Client: My target is a class II aldolase/adducin family protein from Brucella, possibly just one domain of it.

Target: MSVREGGHIWVTPTGATSTMDPQDMSLVSLEGEHLAGKTPSSEWRIHTEIMRAHPEAGAVVHSHADACVALSCLRKPLPPFHYMIASFGGSEVPCASYRVFGSDALAYEVVRAMGHHRACLMASHGMVVWGRDLAHARLLAEKLETLARQYILACQIGTPALLSDVELMEVRERYGFYGSQPMPR

Starting minibinder: MSLSEQLEKVVKEYRETVEKLGRRQHHNGHDDFEVDVGVAVVDDETGKRLVVLFHYNADDDDDDRQ

Where does the binder sit?

Consultant: Its two strands pair with target strands around Ser26 and Val60, while its helix lies against the target helix bearing Leu134 and Arg138. All structures and binding changes here are computed, with no measurement to confirm them.

Client: Binder Leu7 has no steady contact, Glu13 grazes target Leu134, and Thr17 rests on target Leu134 and Arg138. How does Leu7Met + Glu13Met + Thr17His change affinity?

Consultant: It probably lowers it sharply. Met7 reaches target Trp10, Met13 meets Leu134, and His17 hydrogen-bonds to Arg138. However, binder Val37 loses Leu134, so the added bulk may crowd that patch.

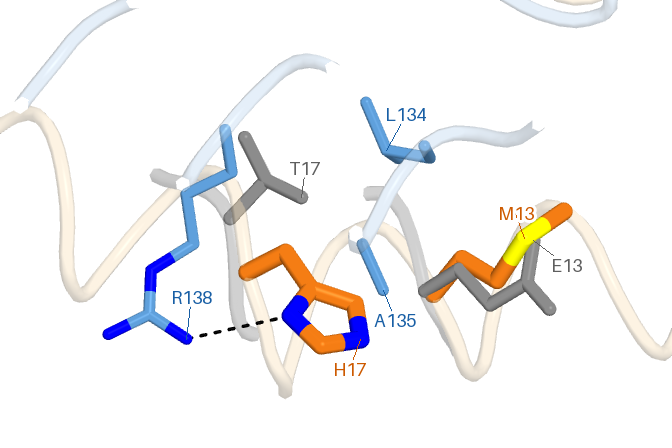
Thr17His and Glu13Met near target Leu134, Ala135 and Arg138, with old side chains gray, new ones orange and target residues blue. Dashes in these pictures mark polar contacts in a single prediction; the text goes by what most predictions agree on, which may be fewer bonds.

Client: Binder Val11 touches target Met25, Glu34 brushes target Ser63 and His64, and Leu7 is free. Would Leu7Tyr + Val11Tyr + Glu34Asp make the binder better?

Consultant: Probably not; it looks worse. Tyr7 meets target Trp10, Met20 and Leu27, Tyr11 hydrogen-bonds to Asp24, and Asp34 to His64. Those gains may not repay the lost hydrophobic contact with Met25.

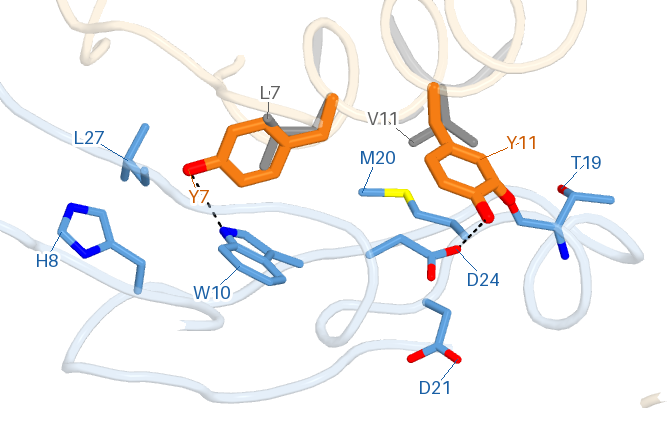
Leu7Tyr and Val11Tyr near target Trp10, Met20, Asp24 and Leu27.

Client: Binder His30 has no steady partner, Val37 touches target Leu134, and Val52 touches target Met25. Claim: His30Asp + Val37Ile + Val52Pro binds about as well as the working design. True or false?

Consultant: False; it is predicted to bind far worse. The binder shifts, Ile37 hydrogen-bonds to target Thr12 through its backbone, and Pro52 loses Met25. Proline lacks an amide hydrogen and suits strands poorly, making it a plausible culprit.

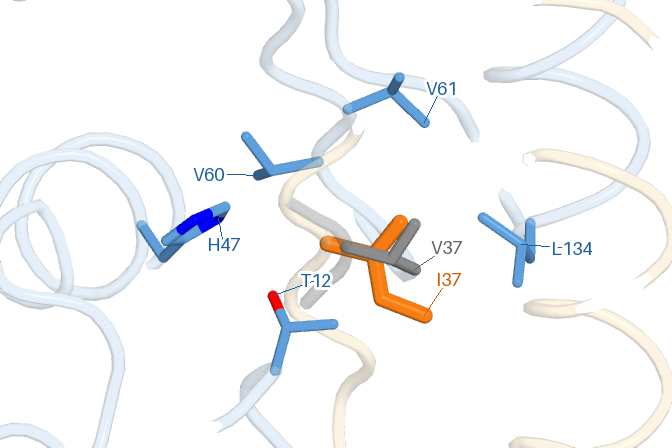
Val37Ile near target Thr12, Val60, Val61 and Leu134.

Client: Binder Tyr14 lies on target Met20, with Leu7 and Glu34 still scarcely engaged. How does Leu7Glu + Tyr14Phe + Glu34Met alter recognition?

Consultant: Recognition is predicted to worsen. Phe14 adds target Met25 and Leu134, Met34 lies along His62 to His64, and Glu7 grazes Leu27. Binder Val35 loses target Ser63, but the contacts offer no clear explanation.

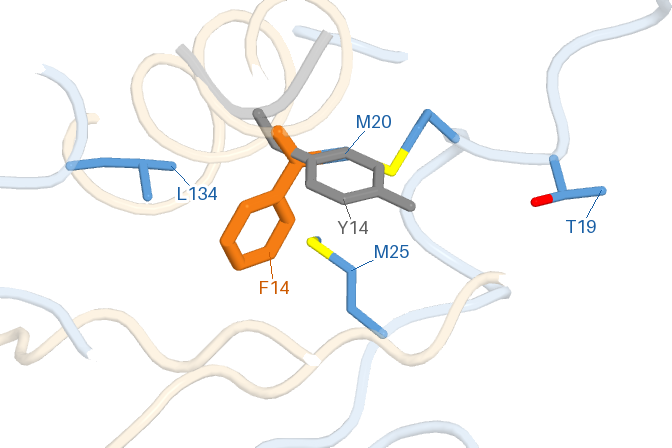
Tyr14Phe near target Met20, Met25 and Leu134.

Client: Binder Val37 and Phe54 cover target Leu134 and Met25 respectively, while Asp43 has no steady contact. Would Val37Asn + Asp43Asn + Phe54Arg strengthen the grip?

Consultant: No, the predicted grip is far weaker. No reliable pose emerges, so new contacts are unknown. Placing polar groups against two hydrophobic residues is a likely cause.

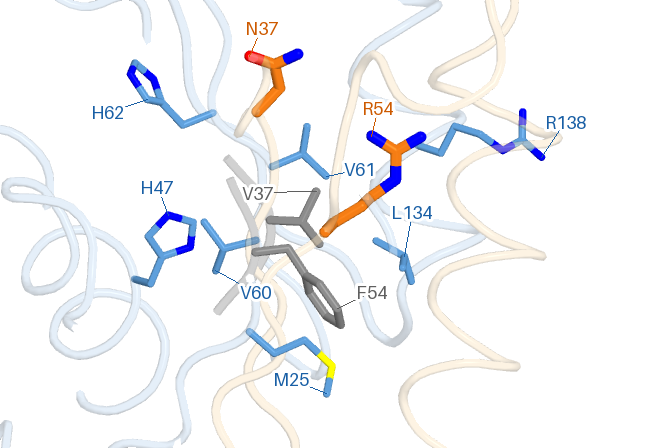
Phe54Arg and Val37Asn laid onto the earlier design's pose, near target Met25, Val60 and Leu134.

Client: Binder Arg24 touches target Glu142 and hydrogen-bonds to Thr146. Binder Asp36 pairs its backbone with target His62, near Glu43, and His30 is free. Does Arg24Leu + His30Asp + Asp36Glu cost us any binding?

Consultant: No, it gains predicted binding and becomes the working design. Leu24 lies against target Glu142 and Glu145. Glu36 keeps the pairing and hydrogen-bonds to target Ser41, perhaps thanks to its longer reach. Asp30 sits near the like charge of target Asp66, and binder Glu45 forms a salt bridge with target Arg4. No single mutation can take the credit.

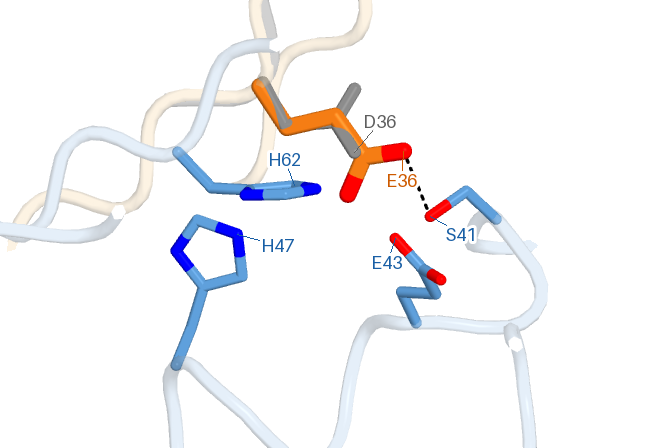
Asp36Glu near target Ser41, Glu43, His47 and His62.

Client: Binder Thr17 still rests on target Leu134 and Arg138. Binder Gln25 touches target Ala65 and hydrogen-bonds to Asp66's backbone and Glu145, while Lys48 has no steady partner. How does Thr17Ala + Gln25Tyr + Lys48Arg change affinity?

Consultant: It probably raises it, and all three join the working design. Ala17 keeps both contacts. Tyr25 covers target Ser63, Ala65 and Glu145 and hydrogen-bonds to Ser63, while Arg48 forms salt bridges with target Glu31 and Glu33. Binder Glu34 also pairs its backbone with target His64. Broader packing and matched charges could both help.

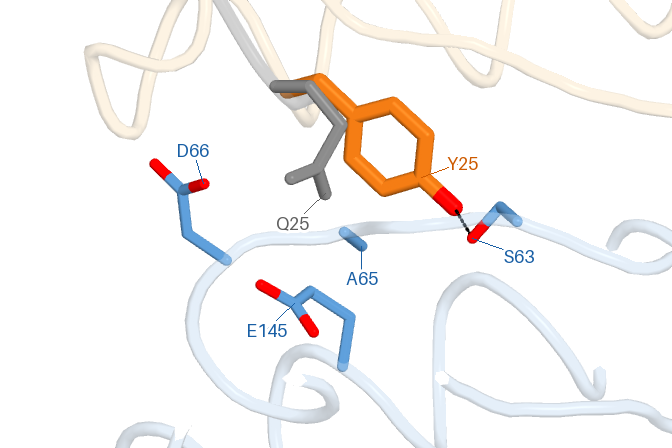
Gln25Tyr near target Ser63, Ala65, Asp66 and Glu145.

Client: Binder Leu21 touches target Arg138, Ala141 and Glu142. Binder Arg49 hydrogen-bonds to the target backbone at Met51, Pro55 and Ala57, and Leu53 nestles against target Val28, Trp44 and His47. Would Leu21Tyr + Arg49Leu + Leu53Ser make the binder better?

Consultant: Probably not; it looks much worse. Tyr21 retains only Arg138, Leu49 cannot make those hydrogen bonds, and Ser53 keeps just its backbone pairing with target Ser26. Several anchors seem to go at once.

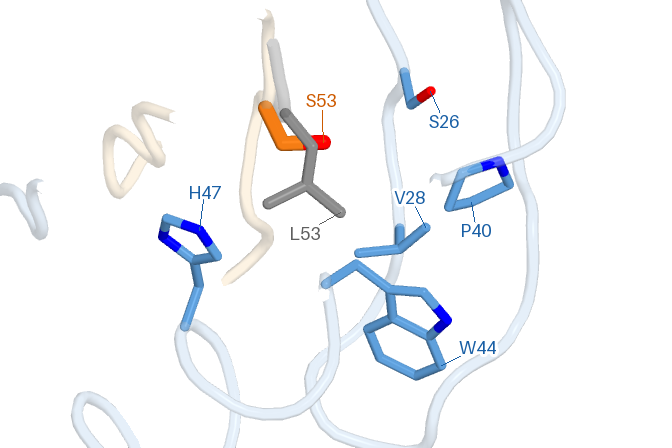
Leu53Ser near target Ser26, Val28, Trp44 and His47.

Client: Binder Leu24 touches target Glu142, Tyr25 bonds to target Ser63, and Leu53 contacts target Val28. Claim: Leu24His + Tyr25Met + Leu53Tyr binds about as well as the working design. True or false?

Consultant: False; predicted binding is worse. His24 hydrogen-bonds to target Thr146 and Tyr53 to Ser41, but Met25 of the binder loses Ser63 and Tyr53 leaves Val28. The new bonds may not make up for the altered fit.

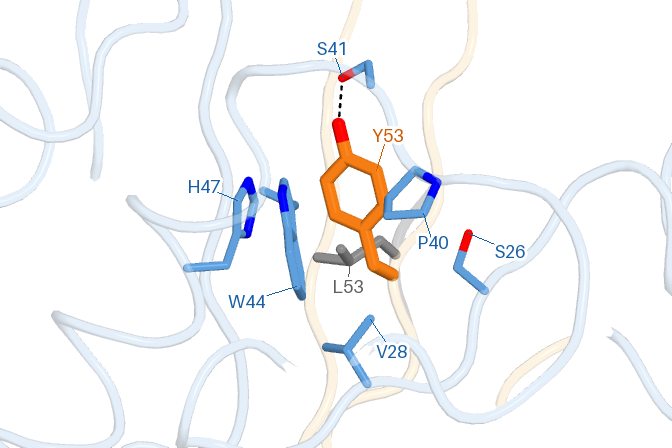
Leu53Tyr near target Val28, Pro40, Ser41, Trp44 and His47.

Client: Binder Ala17 touches target Leu134 and Arg138, Glu34 pairs with target His64, and Phe54 covers target Met25. How does Ala17Gly + Glu34Gln + Phe54Arg alter recognition?

Consultant: Predicted recognition worsens greatly. Gln34 keeps the pairing, and Arg54 still touches Met25 while forming a salt bridge with target Asp24. Gly17, however, only grazes Arg138. Glycine may loosen the helix, and arginine may replace the aromatic ring poorly.

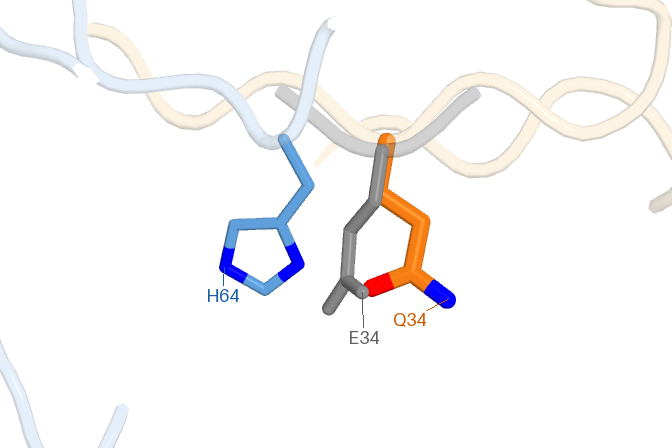
Glu34Gln beside target His64.

Client: Binder Lys20 lies against the like-charged target Arg138, Tyr25 spans target Ser63, Ala65 and Glu145, and Asn28 hydrogen-bonds to target Arg149. Would Lys20Glu + Tyr25Leu + Asn28Gln strengthen the grip?

Consultant: No, the modelled grip weakens greatly. The binder shifts, and Glu20 touches Arg138 without a salt bridge. Leu25 keeps only Glu145, and Gln28 loses Arg149. Losing these holds at the helix end probably outweighs any relief of charge repulsion.

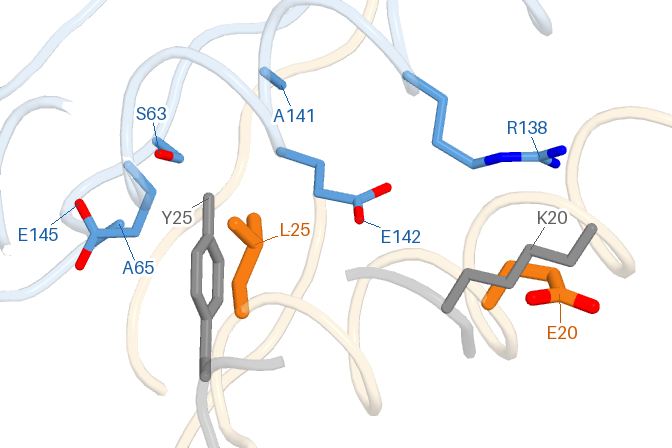
Tyr25Leu and Lys20Glu near target Ser63, Ala65, Arg138 and Glu145.

Client: Binder Ala17 sits on target Leu134 and Arg138, Val35 skims target Val61 to Ser63, and Ala40 touches target Met51 and pairs with Gly58. Does Ala17Ser + Val35Ile + Ala40Leu cost us any binding?

Consultant: No, predicted binding roughly holds. All three keep the same partners, which may explain the tolerance, though binder Arg49 loses its bonds to target Pro55 and Ala57. The working design stays unchanged.

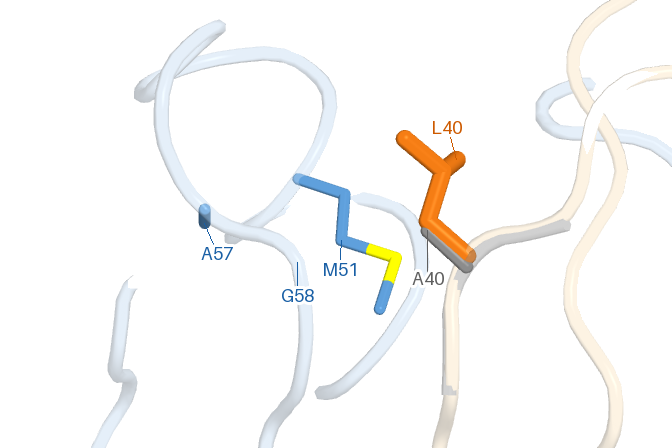
Ala40Leu near target Met51, Ala57 and Gly58.

Client: Binder Ser4 and Arg15 have no steady contacts here, and Ala40 meets target Met51 and Gly58. How does Ser4Lys + Arg15Tyr + Ala40Leu change affinity?

Consultant: It probably leaves it about the same, so none is kept. Lys4 stays free, while Tyr15 touches target Met20 and hydrogen-bonds to its backbone. Binder Arg49 loses the same bonds again, suggesting that Leu40 nudges it aside.

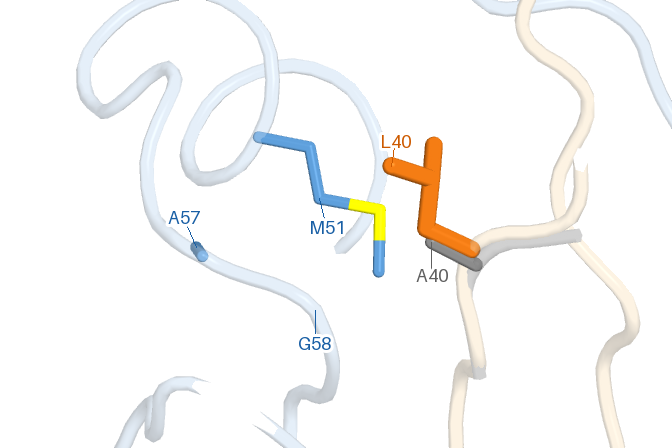
Ala40Leu beside target Met51, Ala57 and Gly58.

Client: Binder Leu24 contacts target Glu142, Val35 skims the target strand, and Val37 touches target Leu134. Would Leu24Asn + Val35Ala + Val37Leu make the binder better?

Consultant: Probably not; it looks far worse. Asn24 keeps Glu142 and Ala35 remains marginal, but Leu37 trades Leu134 for target Val61. Binder Ala17 and Leu21 each lose a contact too, so the helix may seat less well.

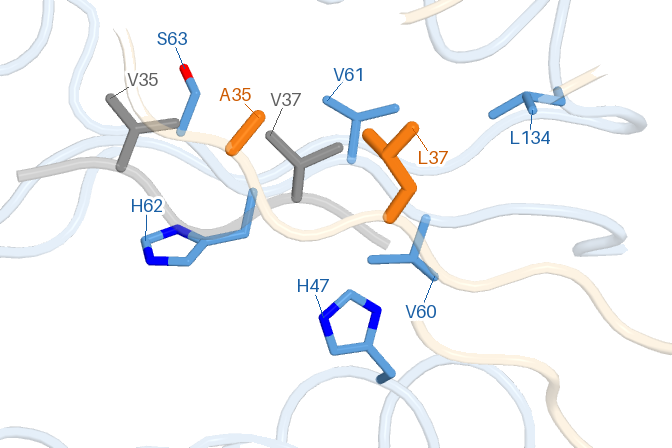
Val37Leu and Val35Ala near target Val61, His62, Ser63 and Leu134.

Client: Binder Glu8 grazes target Thr17, Asp30 now hydrogen-bonds to the backbone of target Asp66, and Arg48 bridges to target Glu31 and Glu33. Claim: Glu8Tyr + Asp30His + Arg48Gln binds about as well as the working design. True or false?

Consultant: False; it is expected to bind worse. Tyr8 reaches target Ala16, but His30 has no steady contact and neutral Gln48 forfeits the salt bridges. Binder Glu34 also unpairs from target His64. Those polar losses probably explain the drop.

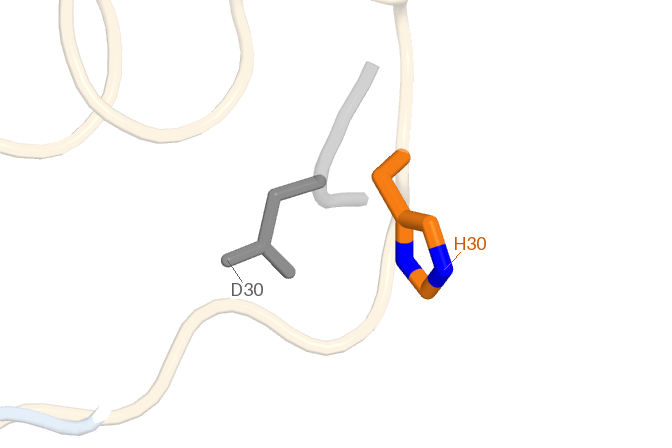
Asp30His, with the old binder laid onto the new pose and no target residue close enough to draw.

Client: Which design comes out best overall?

Consultant: The one carrying Thr17Ala + Arg24Leu + Gln25Tyr + His30Asp + Asp36Glu + Lys48Arg. It is predicted to bind better than the start, with a confidently modelled interface.

Final sequence: MSLSEQLEKVVKEYREAVEKLGRLYHHNGDDDFEVEVGVAVVDDETGRRLVVLFHYNADDDDDDRQ

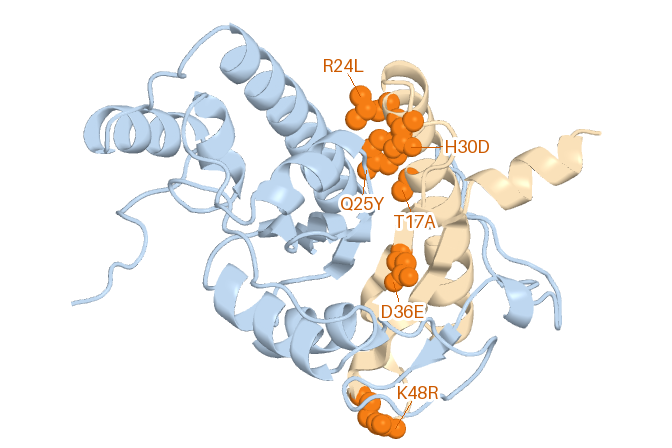
The whole final complex, with the target pale blue, the binder pale orange and side chains that differ from the start as orange spheres.

Client: What does this target want from a binder?

Consultant: The predictions favor backbone pairing through binder positions 34, 36, 38, 40, 51 and 53, backed by hydrophobic side chains: Val37 on target Leu134, Val11, Val52 and Phe54 on target Met25, and Leu53 against target Val28 and Trp44. Along the binder helix, they favor a small residue at 17, leucines at 21 and 24, tyrosine at 25 and asparagine at 28. Binder Asp30, Glu36 and Arg49 supply hydrogen bonds, while Arg48 complements target Glu31 and Glu33.

They disfavor proline in a pairing strand, glycine or bulk at binder position 17, replacing Val37, and polar residues at 53 or 54. Since every mutant combines mutations, these single-position preferences remain inferences.